Interviewer: The target is acyl carrier protein from Campylobacter.

Target sequence: MKEVKQFFEKIGRSDIDETVDNLIEGGVLDSIEIMNLIQEIEAYYEFLINFDYITPENFRNFQTINIMLKNIKENN

Starting minibinder: SLAEARRVADLIEEDLDNIERLLERLEAGEDEEELRFQIDALIDRVGDFADRLGRSEAAADFRGARERQAERNRALAERFAAQ

This is the structural model for those sequences.
């Protein structure tokens, strides 16, 4: 959870925290912000997010992003 | 290094292949929202990888591939915009 907050801070969205839902379908993040978020994640962990993980469901909120990242790390 | 540049070029090719497959599904009328999200992200990632490849010390060694990849990405983005 702390790591996910850092990514939002790095893309200039410190206003977004674990209480915010529907980040994609709710229009909270635009396409540029989503790409910047992905790039920050990939840079931090030094891995590539397989495109199969890049879905509205996985990027719905802090919880789902964290679960996605845990799954990616366990399948390295 | 040359090995690193080769890896980036391979990643671009993989992303371009996936964009095309996803575009075919979108054009066939499948789950529009998820497909658009994925295609958008991949097109942007190809652009980022292409910038990295073009700034590498081995960029000249990949000039042909870089030109072909840029042309393909442009064509796929145009097909996507038409949807």
């Amino acid at each position: 959870m702390k790591e996910v907050k850092q990514f939002f801070e790095k893309i200039g969205r410190s206003d977004i925290d674990e209480t915010v839902d529907n980040l994609i379908e709710g229009g909270v993040l635009d396409s540029i912000e989503i790409m910047n978020l992905i790039q920050e994640i990939e840079a931090y962990y030094e891995f590539l997010i397989n495109f199969d993980y890049i879905t509205p469901e996985n990027f719905r909120n802090f919880q789902t992003i964290n679960i996605m990242l845990k799954n990616i790390k366990e399948n390295n | 290094s040359l090995a690193e540049a080769r890896r980036v070029a391979d990643l671009i090719e993989e992303d371009l292949d996936n964009i095309e497959r996803l575009l075919e599904r979108l054009e066939a009328g499948e789950d529009e929202e998820e497909l658009r999200f994925q295609i958008d992200a991949l097109i942007d990632r190809v652009g980022d990888f292409a910038d990295r490849l073009g700034r590498s010390e081995a960029a000249a060694d990949f000039r042909g591939a870089r030109e072909r990849q840029a042309e393909r990405n442009r064509a796929l983005a145009e097909r996507f915009a038409a949807q």

Designer: Every structure and effect on binding described here is computed, not measured.

Interviewer: What is your best estimate: does the binder mutation L11D strengthen, weaken or preserve binding?

Designer: It strengthens predicted binding greatly, and is kept. Leucine on the binder's first helix only grazes target L48, whereas aspartate rests against it. A short polar side chain may suit this spot, though that contact hardly explains so large a gain.

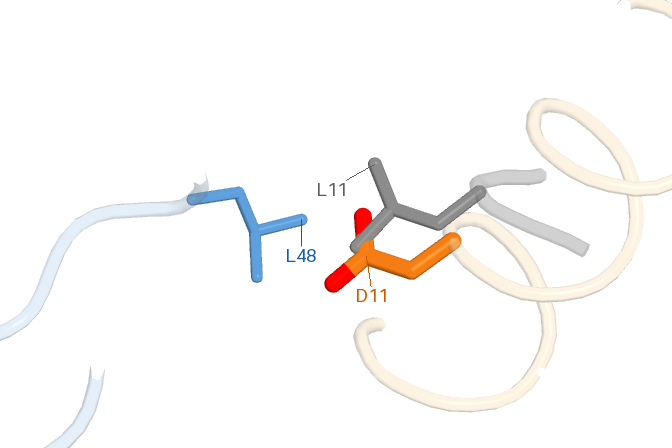
L11D beside target L48, with the old side chain gray, the new one orange and the target residue blue. In every panel, a dashed line is a polar contact in that particular model; the text follows the consensus of the predictions, so the two can differ.

Interviewer: How does F37I+D44S affect recognition of the target?

Designer: Predicted recognition suffers badly. On the binder's second helix, F37 nestles among target I24, I34, I54, T55, P56 and F59, while D44 meets target M35. The variant cannot be placed reliably. Isoleucine may underfill that largely hydrophobic pocket, but neither mutation is tested alone.

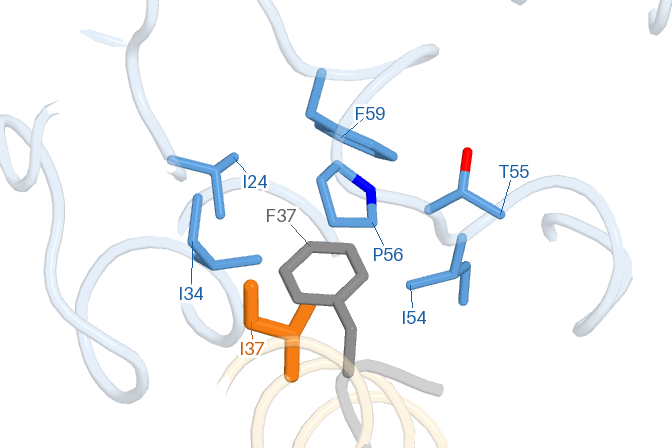
F37I among target I24, I34, I54, T55, P56 and F59.

Interviewer: Which direction does affinity move with R45V?

Designer: Sharply downward, in the prediction. Binder R45, on the second helix, makes a salt bridge with target E42 and a hydrogen bond to the backbone of target I49. Valine can make neither, which probably explains why no convincing complex emerges.

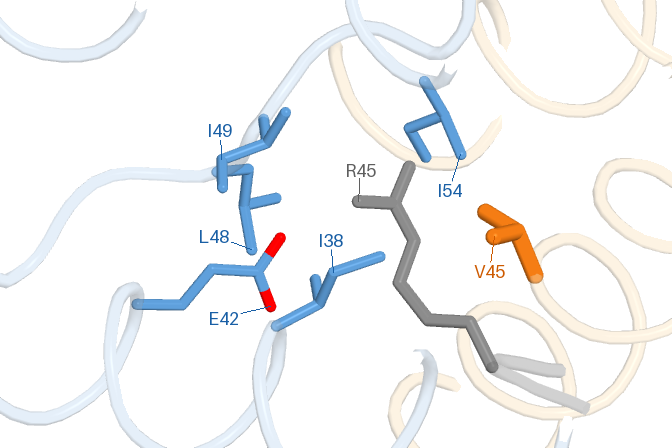
R45V with target I38, E42, L48, I49 and I54.

Interviewer: Tell me whether E34F+R45M binds better or worse than the best design so far.

Designer: Far worse, as modelled. Binder E34 had rested on target T55 and P56, and now the docking is uncertain. Methionine is long but lacks arginine's charge and hydrogen-bond donors, a plausible cause, although E34F may contribute.

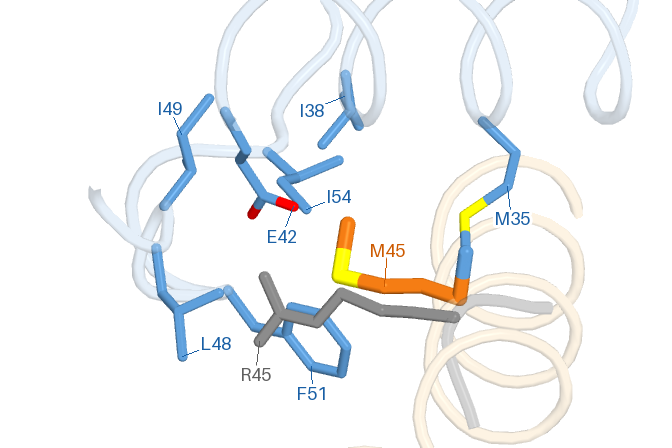
R45M with nearby target residues, including E42, L48 and I49.

Interviewer: Would you estimate that D11M strengthens, weakens or preserves binding?

Designer: Weakens it greatly, by this estimate. Aspartate's contact with target L48 gives way to an unresolved binding mode. Both methionine and leucine trail aspartate, suggesting that this position disfavors larger, greasy side chains.

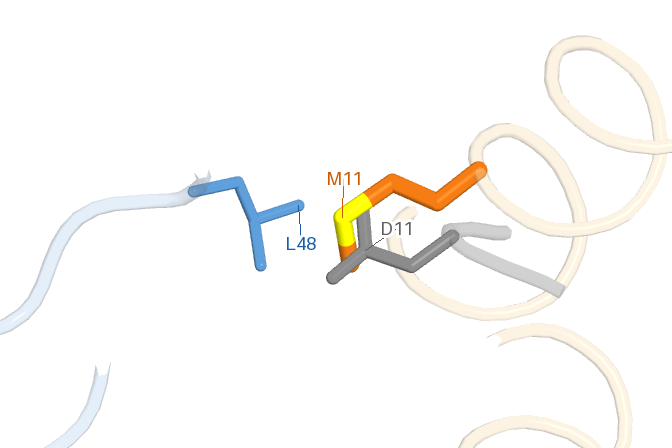
D11M beside target L48.

Interviewer: Help me understand what F37Y+R45E does to recognition.

Designer: It suffers severely in the prediction, and no dependable arrangement appears. Tyrosine would bring a hydroxyl into the hydrophobic pocket, and glutamate would face target E42 with a like charge. Either could be responsible.

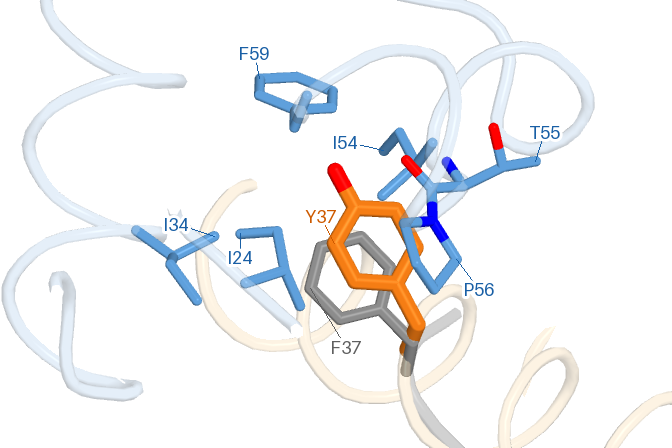
F37Y laid onto the earlier design's pose, among target I24, I34, I54, T55, P56 and F59.

Interviewer: Which way does affinity go with E33D+F37I?

Designer: Steeply downward, as computed. Binder E33 lies near the similarly charged target E25, and aspartate retains that charge. The variant has no trustworthy placement. Both trials containing F37I fare badly, which points toward the lost ring without isolating it.

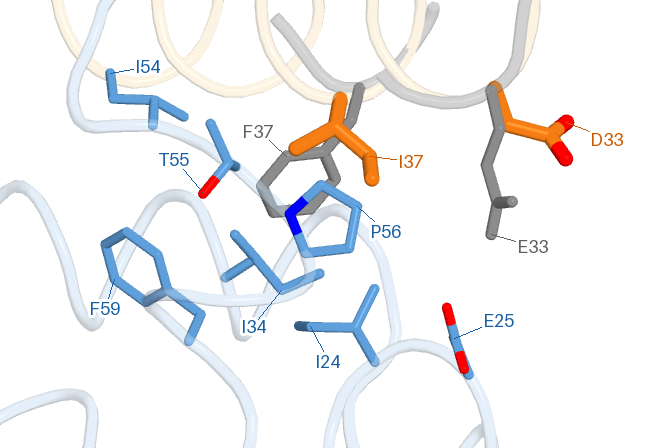
E33D+F37I laid onto the earlier design's pose, with target residues including I24, E25, I54 and F59.

Interviewer: Does E34V leave binding better or worse?

Designer: Better, by prediction, so it joins L11D. Valine, early in the second helix, only brushes target T55 and P56, where glutamate sat snugly, but binder E33 now settles against P56. The benefit may come from that neighboring adjustment.

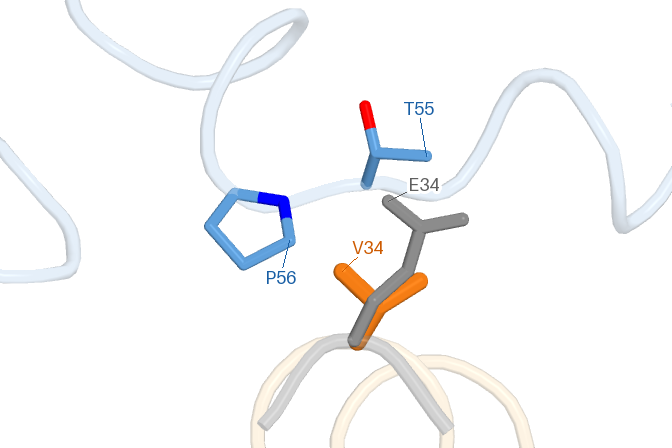
E34V beside target T55 and P56.

Interviewer: What is your estimate for D44G+D48T?

Designer: Predicted binding strengthens, and both mutations carry forward. On the second helix, glycine at 44 loosens the contact with target M35 and skims target Q39. Threonine at 48 lies against Q39 and hydrogen-bonds to it, where aspartate scarcely reached. That might help, as might shedding two negative charges near an acidic target.

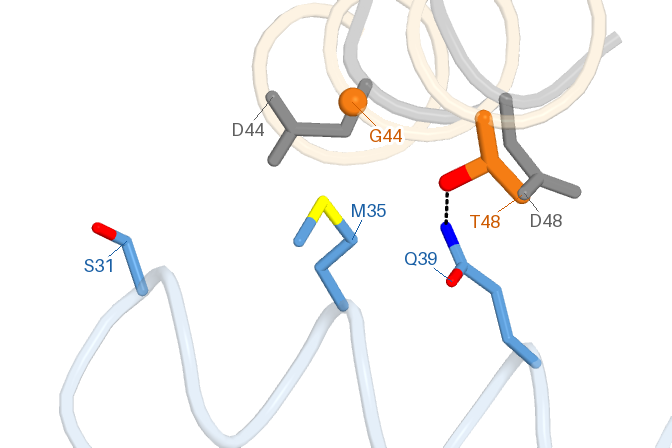
D44G+D48T with target S31, M35 and Q39.

Interviewer: I wonder how T48S+F49L changes recognition.

Designer: Modelled recognition improves, making this the best design so far. Serine gives up the hydrogen bond to target Q39, and leucine touches target L48 more lightly than phenylalanine did. These contacts don't explain the gain, but the hydrogen bond appears dispensable.

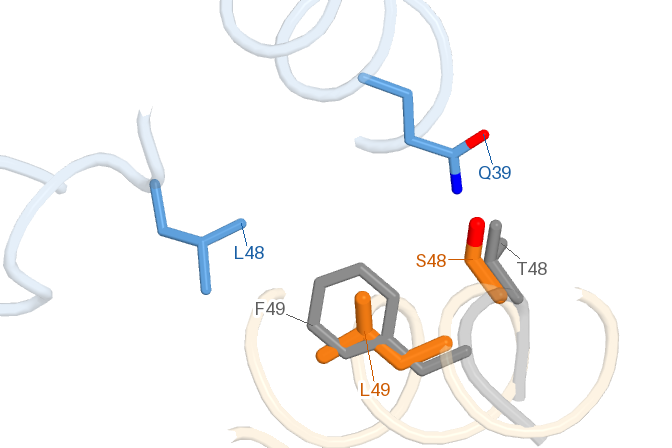
T48S+F49L beside target Q39 and L48.

Interviewer: Where does affinity move with L22E+L49K?

Designer: Far downward, in the prediction. Glutamate on the first helix still meets target F51, lysine still grazes target L48, and binder E33 loses its contact with target P56. Putting charges beside hydrophobic residues is probably costly, though the two effects can't be separated.

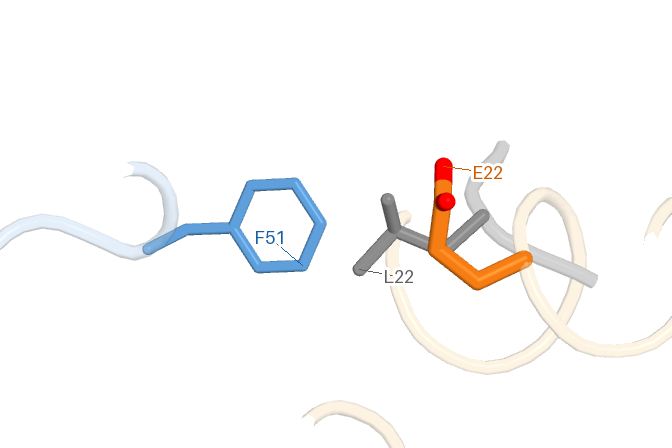
L22E beside target F51.

Interviewer: Is Q38L better or worse than the best design so far?

Designer: Much worse, as computed. Binder Q38, on the second helix, leans on target F51 and hydrogen-bonds to its backbone. Leucine cannot supply that bond, and the binder's position becomes uncertain, suggesting that glutamine helps anchor it.

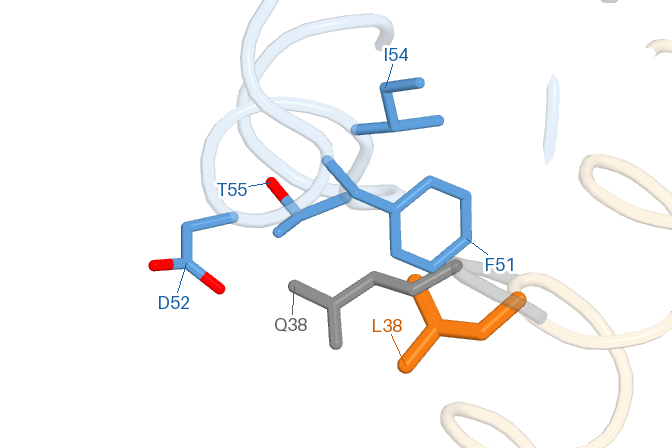
Q38L with target F51, D52, I54 and T55.

Interviewer: Do you expect N18Q to strengthen, weaken or preserve binding?

Designer: Weaken it, by this estimate. Both amides reach target F51 from the first helix, so the contacts offer no clear reason. Glutamine's extra length may fit less comfortably.

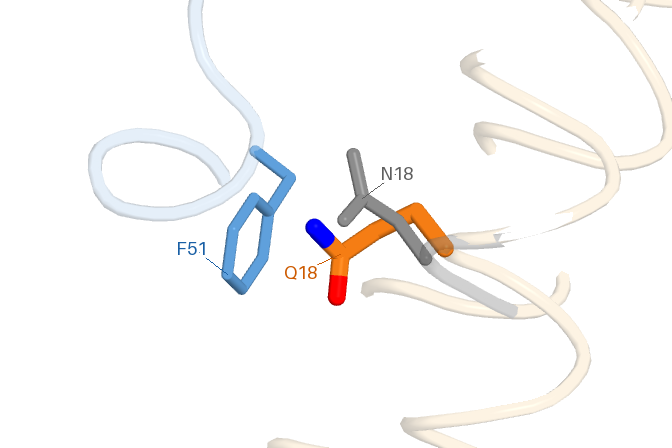
N18Q beside target F51.

Interviewer: What happens to recognition with E33I?

Designer: It looks essentially the same in the model, so the binder keeps E33. Isoleucine removes the like charge near target E25 but makes only faint contact with target P56. The effects may cancel, or both may be small.

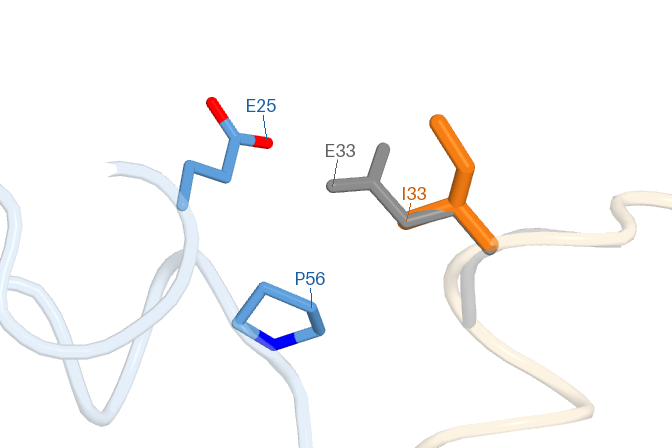
E33I beside target E25 and P56.

Interviewer: In which direction does N18Y take affinity?

Designer: A long way down, by prediction. Asparagine fits against target F51, while the tyrosine variant finds no reliable placement. Together with N18Q, this suggests limited room.

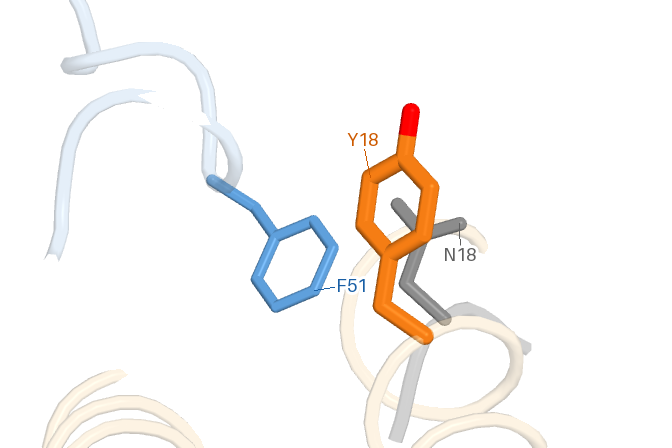
N18Y beside target F51.

Interviewer: Tell me whether E33Y+D40V leaves binding better or worse.

Designer: Worse, as modelled, so neither is kept. Tyrosine lies against target E25 and P56 without the charge repulsion. Valine, midway along the second helix, meets target M35, whereas aspartate just brushed target S31. These contacts look reasonable and leave the loss unexplained.

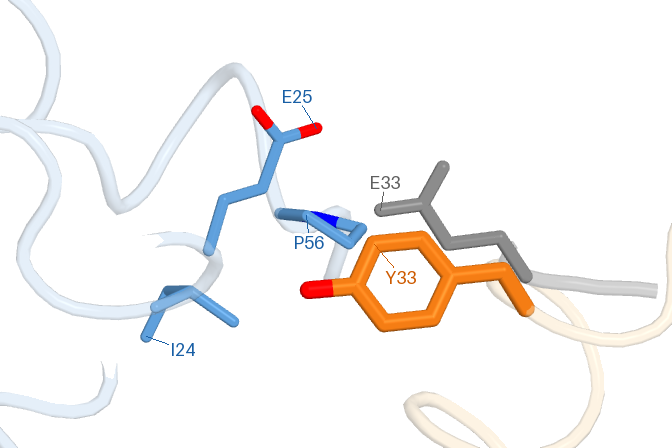
E33Y with target I24, E25 and P56.

Interviewer: Which design comes out best overall?

Designer: The one carrying L11D+E34V+D44G+D48S+F49L. It is predicted to bind far better than the start, with a confidently modelled interface.

Its sequence: SLAEARRVADDIEEDLDNIERLLERLEAGEDEEVLRFQIDALIGRVGSLADRLGRSEAAADFRGARERQAERNRALAERFAAQ

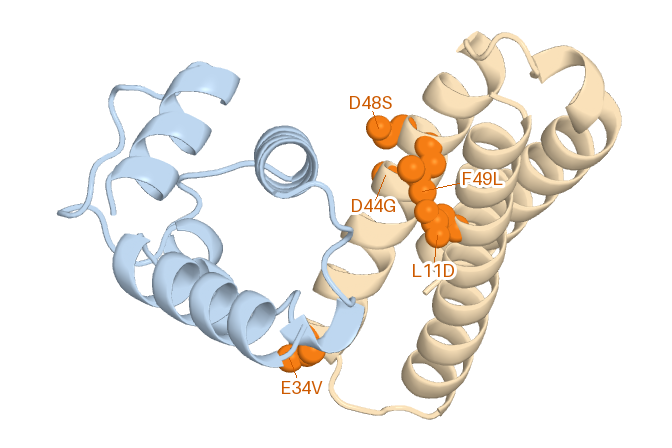
The final complex, with the target pale blue, the binder pale orange and side chains that differ from the start as orange spheres.

Interviewer: What does this target want from a binder?

Designer: The predictions favor hydrophobic packing held in place by polar anchors. On the binder's second helix, F37 fills the pocket lined by target I24, I34, I54 and F59, and the small A41 sits against I54. Binder Q38 bonds to the backbone of target F51, while binder R45 engages target E42 and the I49 backbone. Binder N18, L22 and L42 also gather around target F51, with compact asparagine preferred at 18. At binder position 11, aspartate is favored beside target L48.

Around that core, the predictions favor valine at binder position 34 and smaller uncharged residues at 44, 48 and 49, although those three change only in pairs. They argue against hydrophobic replacements at 11, 38 or 45, and against extra bulk at 18. Less certainly, since the evidence comes from paired mutations, they discourage replacing F37 or putting charges at 22 and 49.